Tuning an antibody against a Streptomyces WXG100 protein

The target is a Streptomyces protein of the WXG100 family of type VII secretion substrates. The site is a helical surface where acidic side chains mix with polar, basic and hydrophobic ones.

Target sequence: MPGLTRSEESATRNGISSTEEAFSNIQVCRQDVENTKMNLGNSYGGSDGKKYQELLQQWDDQAEVISKNLNDVISTLNETLRQNNLTQGSQQEAVDQEFSQAQSIFDSLRG

Starting antibody Fv: VH: EVTLKESGPALVKPTQTLTLTCTFSGFSLSQKRMAVGWIRQPPGKALEWLANIDKDDEKSYNPSLKNRLTISKDTSKNQVVLTMTNMDPVDTATYYCARKRWDNYDVWGQGTMVTVSS VL: DIQMTQSPSSLSASVGDRVTITCLASEDVFLMLAWYQQKPGKAPKLLIYAARILQSGVPSRFSGSGSGTDYTLTISSLQPEDFATYYCQQGDKTPYTFGGGTKVEIK

A model of the two together, with the target as the first chain:
């Protein structure tokens, strides 16, 4: 691939794989959150249960945004690999930012 | 428990309008990223997506059929209605309604067979 | 429109066999790929969503893999209840499109 060293190509491919894994992990968390919302509707009624369901829905709103952003990152990295060009700094900063946001969502759900 | 059930005529004559109702329970279209869609399957053939409607009354239609399709909802009755105009024998199929969660259809109705013939 | 090409269109297999079905999208669908099982006279049943994630209640012998345009459903050890038709479906862009199906038959 013109424009990339072997090391830069490997880093780009690892970035794609890591981003896809993050996307998949978020979807698993979204399934768990949805199951919790449904269980609250069946088991824990009243205003407290409804409030917690609303907070879990707000969490999923953010998970959707991050999922779409991760797919945009995947698209950008695939284009970079096709062009044999990783623009150091700007593209890597975008990947790092999306990973940081994804990790924050995971940490808020994990103890 | 989430269920969906299709209702409507089993037989429609060519040129007539088909109206199908999906009645569902166990979820509400007032929830974000919940949608109900319609998918059909001609006998022995693959599945074909027809339309979706979500809580914000955002509608999408298969562009090959969009001039013939109308989708609407009644959130208070947990119903979604599909109308398809100018029916033709090639529209003979089993029609399913299904809940769309995120990017997939996770719960389906049992389907209703609609035959279009004279 | 995103075209979904499934292969093979049919296959014969024995109980215990490993079965692999492929789905090729005409453009990247970004893991927004689902797999459905359908038995005669029944509605489709979701097996796999987001390309790789097993739906609740689905046996672990089913798995999904792939990325980009190339996706695969694997049944690690075919059971008698797995003889059915399988469909892939992309959920990235409307119109949401299905593969042509793969009929898995008893040998």
């Amino acid at each position: 691939m013109p424009g990339l060293t072997r090391s830069e190509e490997s880093a780009t491919r690892n970035g794609i794989s890591s981003t896809e894994e993050a996307f998949s992990n978020i979807q698993v968390c979204r399934q768990d959150v949805e199951n919790t919302k449904m269980n609250l509707g069946n088991s824990y009624g009243g205003s407290d249960g409804k409030k917690y369901q609303e907070l879990l829905q707000q969490w999923d709103d953010q998970a959707e945004v991050i999922s779409k952003n991760l797919n945009d990152v995947i698209s950008t990295l695939n284009e970079t690999l096709r062009q044999n060009n990783l623009t150091q700094g700007s593209q890597q900063e975008a990947v790092d930012q999306e990973f940081s946001q994804a990790q924050s969502i995971f940490d808020s759900l994990r103890g | 428990e989430v269920t969906l059930k299709e209702s409507g005529p089993a037989l429609v004559k060519p040129t007539q309008t088909l109206t199908l109702t999906c009645t569902f329970s166990g979820f509400s279209l007032s929830q974000k990223r919940m949608a109900v869609g319609w998918i059909r399957q001609p006998p022995g053939k693959a599945l074909e997506w027809l339309a979706n409607i979500d809580k914000d009354d955002e509608k999408s239609y298969n562009p090959s059929l969009k001039n013939r399709l109308t989708i609407s909802k009644d959130t208070s009755k947990n119903q979604v209605v599909l109308t398809m105009t100018n029916m033709d024998p090639v529209d003979t199929a089993t029609y399913y309604c299904a809940r769309k969660r995120w990017d997939n259809y996770d719960v389906w109705g049992q389907g209703t067979m609609v035959t279009v013939s004279s | 429109d995103i075209q979904m090409t499934q292969s093979p269109s049919s296959l014969s297999a024995s109980v215990g066999d490993r079965v692999t079905i492929t789905c090729l999208a005409s453009e990247d669908v970004f893991l927004m790929l689902a797999w459905y099982q359908q038995k005669p006279g029944k509605a489709p049943k979701l097996l796999i969503y987001a390309a790789r994630i097993l739906q609740s209640g689905v046996p672990s012998r089913f798995s999904g893999s792939g990325s980009g345009t190339d996706y695969t459903l694997t049944i690690s050890s075919l059971q008698p209840e797995d003889f059915a038709t399988y469909y892939c479906q992309q959920g990235d862009k409307t119109p949401y499109t299905f593969g042509g199906g793969t009929k898995v038959e008893i040998k």

All structures and binding changes here are computed, not measured. Residues are numbered sequentially along each chain, and antibody residues are marked heavy or light. Each mutant is built on and compared with the baseline, the best design so far.

Heavy Lys32 lies against target Gln57 and forms a salt bridge with target Asp61, while light Arg52 pairs with target Glu20. Does heavy K32H with light R52H enhance binding?

Result: No, it greatly reduces predicted binding, and no reliable pose emerges. Histidine is mostly uncharged at neutral pH, so both salt bridges probably suffer.

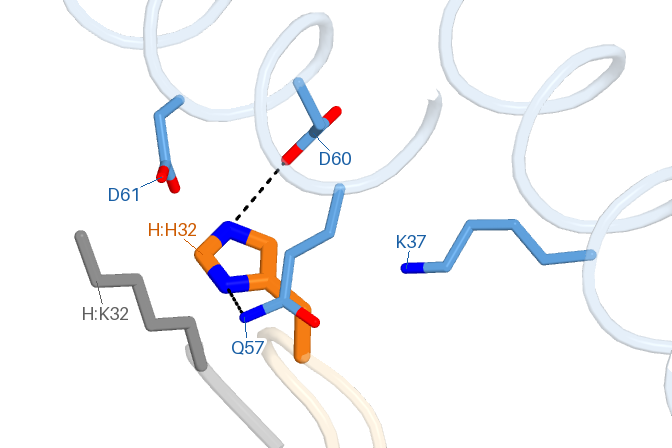
Heavy K32H, with the old side chain gray, the new one orange, and target Lys37, Gln57, Asp60 and Asp61 blue. Dashes in these pictures mark polar contacts in a single prediction; the text goes by what most predictions agree on, which may be fewer bonds.

Heavy Arg101 makes a salt bridge with target Glu34, and light Leu31 rests on target Glu20 and Phe23. Does heavy R101D with light L31F improve binding?

Result: No, it makes modelled binding far worse, leaving the antibody's placement uncertain. Aspartate would likely repel target Glu34, though the bulkier phenylalanine may also contribute.

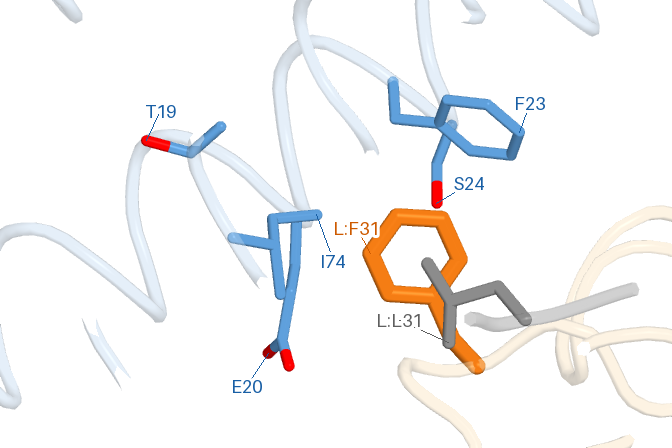
Light L31F beside target Glu20, Phe23, Ser24 and Ile74.

Heavy Arg99 only grazes target Met38, and light Leu54 has no lasting contact with the target. Would heavy R99N with light L54Y make the binder better?

Result: Probably not; the prediction is worse, with no dependable pose. The old contacts do not explain the loss.

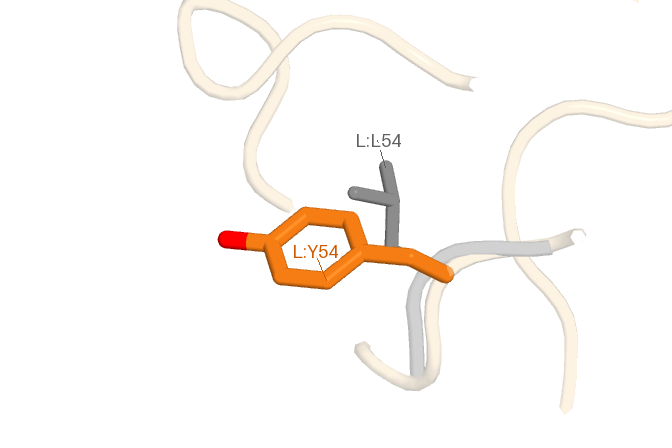
Light L54Y overlaid on the baseline pose, with no target residue near enough to draw.

Light R52G removes the side chain that pairs with target Glu20, and light L54H changes a nearby residue with no steady partner. What is the consequence for binding?

Result: Sharply reduced binding is predicted, and the pose is unresolved. The missing salt bridge is a plausible cause, although either mutation could also disturb the CDR-L2 loop.

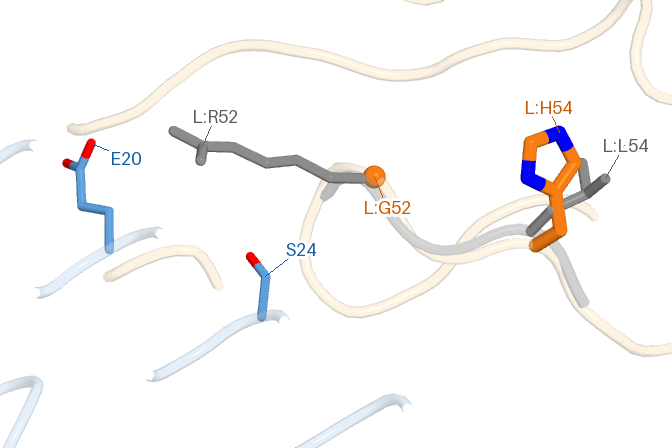
Light R52G and L54H overlaid on the baseline pose, with target Glu20 and Ser24.

Heavy Arg33 bridges to target Asp60 and Asp61 and leans on target Glu64, despite the like charge of target Arg30 nearby. Heavy Arg101 pairs with target Glu34. If we make heavy R33F and R101Y, do we lose affinity?

Result: Yes, predicted affinity falls steeply. The new contacts cannot be assigned, but neutral rings presumably make poor substitutes for positive charges facing so many carboxylates.

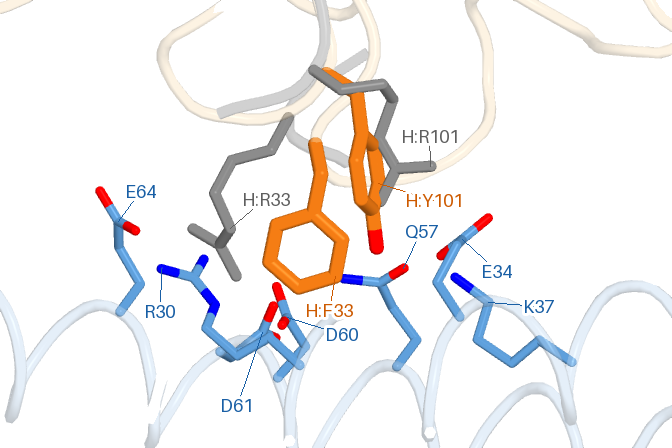
Heavy R33F and R101Y overlaid on the baseline pose, near target Arg30, Glu34, Asp60, Asp61 and Glu64.

Heavy R101K keeps the positive charge facing target Glu34, while light L31G removes the side chain resting on target Glu20 and Phe23. Would the pair help or hurt the interaction?

Result: Hurt, and badly, in a prediction that yields no trustworthy pose. Glycine may leave a packing gap, or lysine may miss arginine's hydrogen-bond geometry; this mutant cannot separate the two.

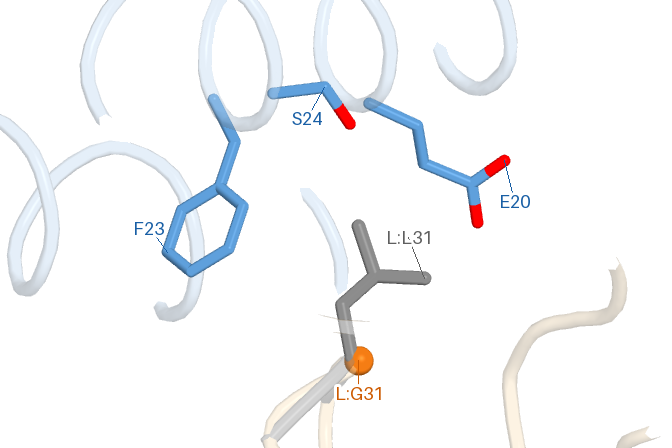
Light L31G overlaid on the baseline pose, beside target Glu20, Phe23 and Ser24.

Heavy Trp102 lies across target Arg30, Gln31 and Glu34, and heavy Arg33 engages target Asp60, Asp61 and Glu64. Does heavy R33K with W102D enhance binding?

Result: No, it reduces computed binding, and the bound arrangement is unclear. Replacing a broad ring with a small acid near target Glu34 looks costly, but the shorter reach of lysine could matter too.

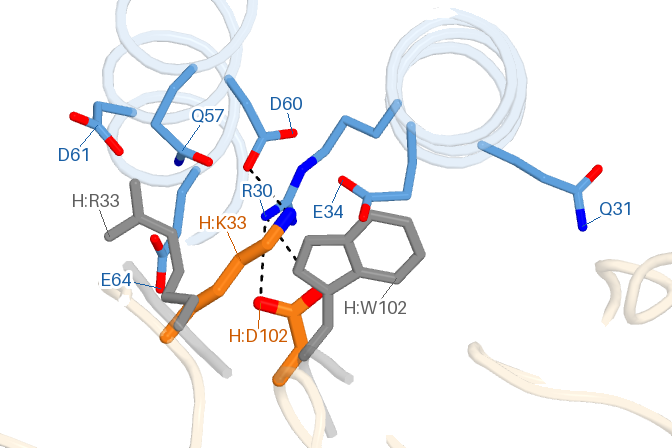
Heavy R33K and W102D among target Arg30, Gln31, Glu34, Asp60, Asp61 and Glu64.

The baseline is still the starting design, in which heavy Gln31 brushes target Lys37 and light Phe30 sits against target Asn71 and Ser75. Does heavy Q31L with light F30K improve binding?

Result: Yes, predicted binding improves, and both mutations enter the baseline. Heavy Leu31 settles against target Glu34 and Met38, while light Lys30 only skims target Phe23 and Asn71. Target Glu20 gains packing from light Arg52 and a hydrogen bond from light Ser67. The benefit may come from the leucine's packing, a better seated light chain, or both.

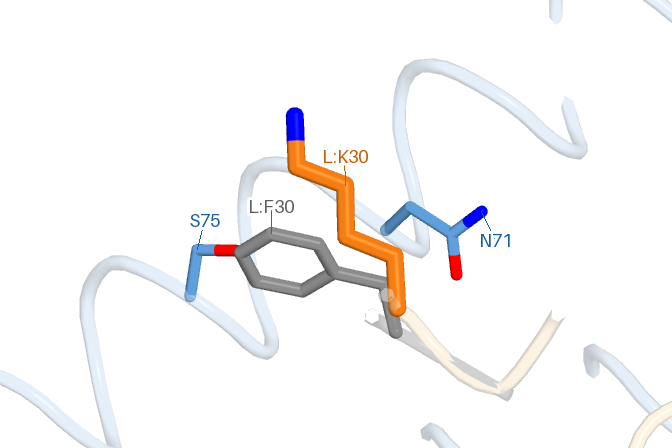
Light F30K beside target Asn71 and Ser75.

Light Met32, in CDR-L1, makes only glancing contact with target Asn71. Would light M32W make the binder better?

Result: Probably, yes. Modelled binding is stronger, and this mutant becomes the baseline. Light Trp32 lies against target Phe23 and Gln27, so its large ring probably covers surface that methionine leaves unused. Here the gain belongs to a single mutation.

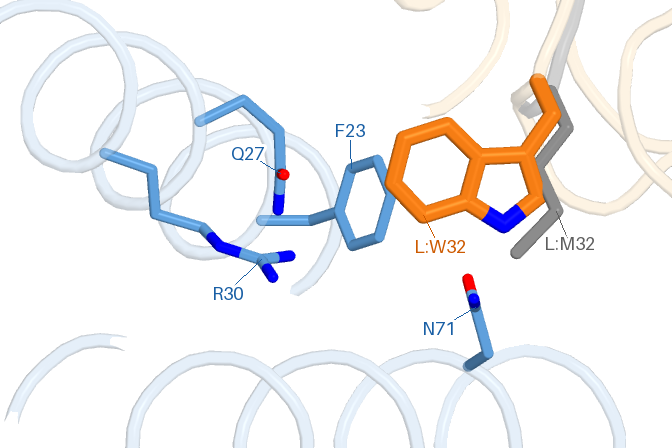
Light M32W with target Phe23, Gln27, Arg30 and Asn71.

Heavy Leu31 now contacts target Glu34, Lys37 and Met38, whereas heavy Asn104 in CDR-H3 has no regular partner on the target. What do heavy L31Q and N104R together do to binding?

Result: Enhanced binding is predicted, and both are carried forward. The restored heavy Gln31 touches and hydrogen-bonds to target Lys37, and heavy Arg104 reaches target Gln31 with a hydrogen bond. Heavy Arg101 loses its packing against target Glu34 but keeps the salt bridge. The new polar contacts seem to outweigh the lost packing, though neither mutation can be credited alone.

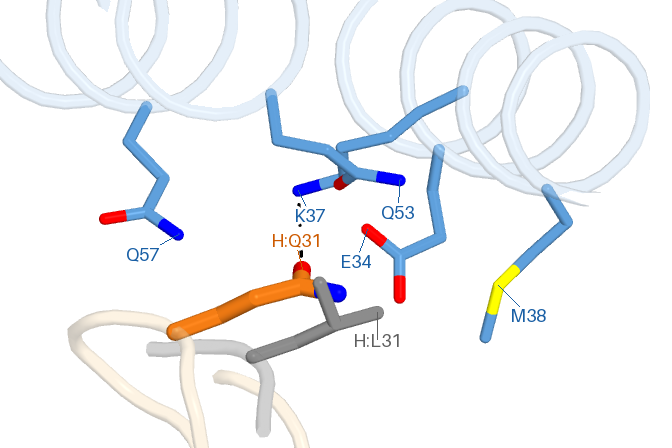
Heavy L31Q near target Glu34, Lys37, Met38, Gln53 and Gln57.

In this baseline, heavy Lys32 forms a salt bridge with target Asp61. If we make heavy K32R, do we lose affinity?

Result: Yes, expected affinity falls. Arginine keeps the bridge and adds contact with target Gln57, and light Ser67 gains packing against target Glu20. However, heavy Gln31 lets go of target Lys37, and heavy Arg33 loses its bridge to target Asp61. The larger side chain apparently unsettles its neighbours despite carrying the same charge.

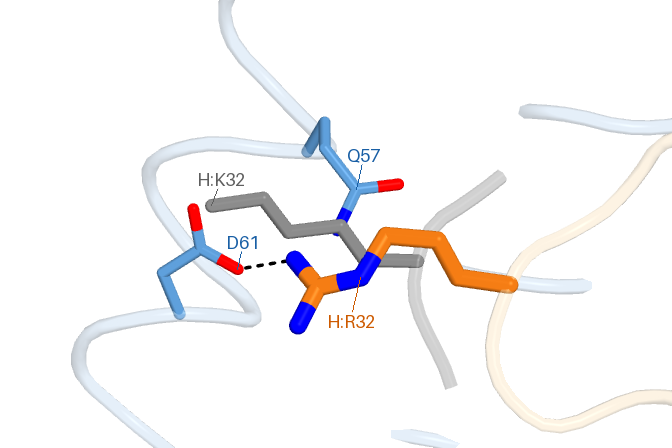
Heavy K32R beside target Gln57 and Asp61.

Light Leu31 rests on target Glu20 and Phe23, and light Ile53 fits against target Ser24, Gln27 and Val28. Would light L31Y with I53N help or hurt?

Result: Hurt, by a wide predicted margin, and no convincing pose remains. Tyrosine may be too bulky for its spot, and asparagine too polar to replace isoleucine against target Val28.

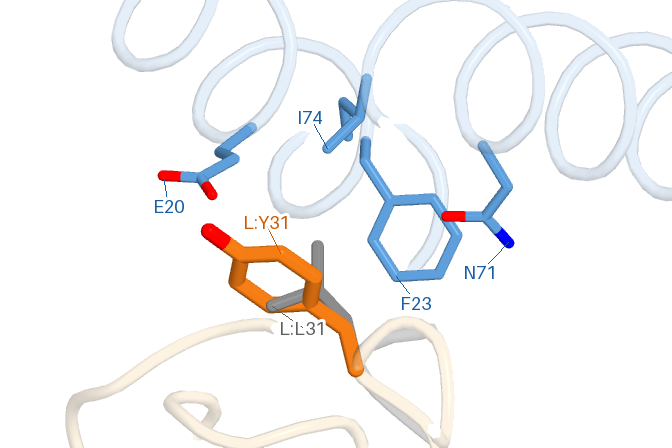
Light L31Y overlaid on the baseline pose, with target Glu20, Phe23, Asn71 and Ile74.

Light Lys30 now lies against target Asn71 and makes a backbone hydrogen bond to it. Does light K30L enhance binding?

Result: No, predicted binding is about the same, so lysine stays. Leucine keeps both interactions, although heavy Gln31 loses its packing against target Lys37. A backbone hydrogen bond needs no particular side chain, which may explain the tolerance.

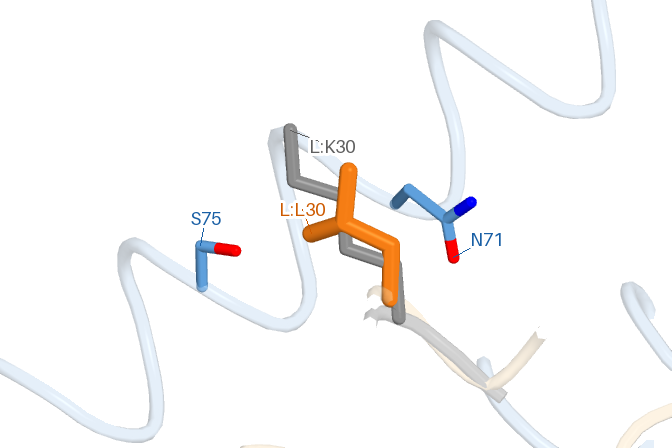
Light K30L beside target Asn71 and Ser75.

Heavy Trp102 now covers target Arg30, Gln31, Glu34 and Asp60, hydrogen-bonding to that aspartate. Light Arg52 bridges to target Glu20 and touches target Ser24. Does heavy W102D with light R52K improve binding?

Result: No, it makes computed binding much worse. Heavy Asp102 scarcely reaches target Arg30, and light Lys52 keeps target Ser24 but drops the salt bridge. Heavy Arg33 trades target Asp61 for target Glu34, and heavy Gln31 loses target Lys37. Both the missing ring and the broken bridge probably contribute.

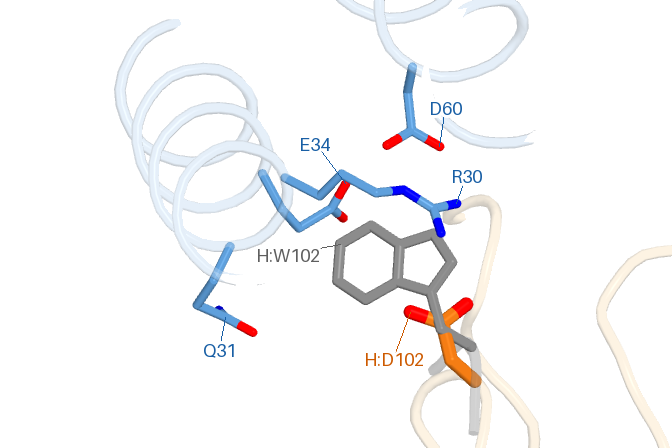
Heavy W102D with target Arg30, Gln31, Glu34 and Asp60.

Heavy Phe27 makes no consistent target contact, while heavy Arg101 pairs with target Glu34 close to the positive target Lys37. Would heavy F27R with R101F make the binder better?

Result: Probably not; it looks far worse in the prediction. The pose shifts, with heavy Arg27 against target Met38 and heavy Phe101 against target Gln31 and Glu34. The bridge to target Glu34 is gone, heavy Lys32 loses its bridge to target Asp61, and heavy Gln31 leaves target Lys37. New packing seemingly cannot repay these polar losses, and removing heavy Phe27 may also distort CDR-H1.

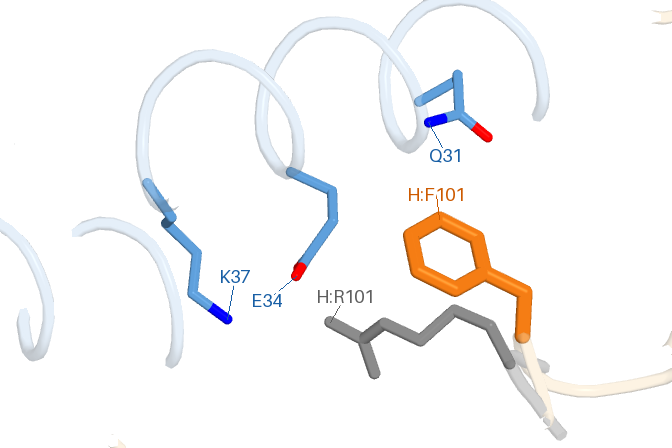
Heavy R101F beside target Gln31, Glu34 and Lys37.

The best design overall differs from the start by heavy N104R, light F30K and light M32W, with heavy position 31 back at glutamine. It is predicted to bind far better than the start, through a confidently modelled interface.

Its sequence: VH: EVTLKESGPALVKPTQTLTLTCTFSGFSLSQKRMAVGWIRQPPGKALEWLANIDKDDEKSYNPSLKNRLTISKDTSKNQVVLTMTNMDPVDTATYYCARKRWDRYDVWGQGTMVTVSS VL: DIQMTQSPSSLSASVGDRVTITCLASEDVKLWLAWYQQKPGKAPKLLIYAARILQSGVPSRFSGSGSGTDYTLTISSLQPEDFATYYCQQGDKTPYTFGGGTKVEIK

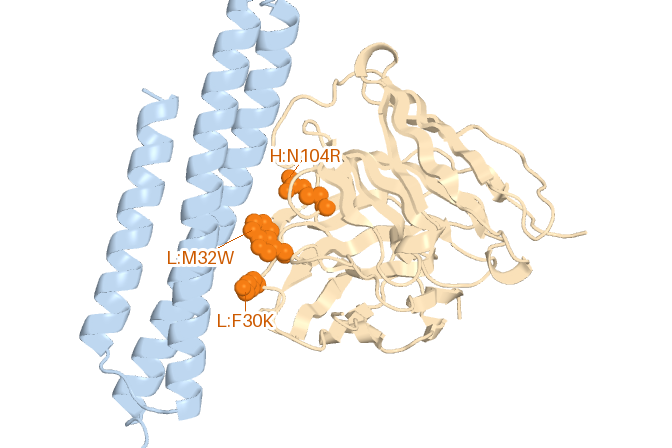
The whole final complex, with the target pale blue, the binder pale orange, and side chains that differ from the start as orange spheres.

Against this target, the predictions favor positive side chains facing the acids: heavy Lys32 at target Asp61, heavy Arg33 at target Asp60 and Asp61, heavy Arg101 at target Glu34, and light Arg52 at target Glu20. They also favor broad rings on the helical surface, with heavy Trp102 over target Arg30, Gln31 and Glu34, and light Trp32 over target Phe23, Gln27 and Ser67. Aliphatic light Leu31 and Ile53 extend the packing, while heavy Gln31 and Arg104 supply hydrogen bonds to target Lys37 and Gln31, respectively. Light position 30 accepts either lysine or leucine.

The predictions argue against removing or reversing the salt-bridging charges, putting an acid in place of heavy Trp102, or changing the size or polarity of the aliphatic pair. Most of these warnings rest on double mutants, so each position's share is uncertain. Even swaps between lysine and arginine deserve caution, since heavy K32R alone weakens predicted binding.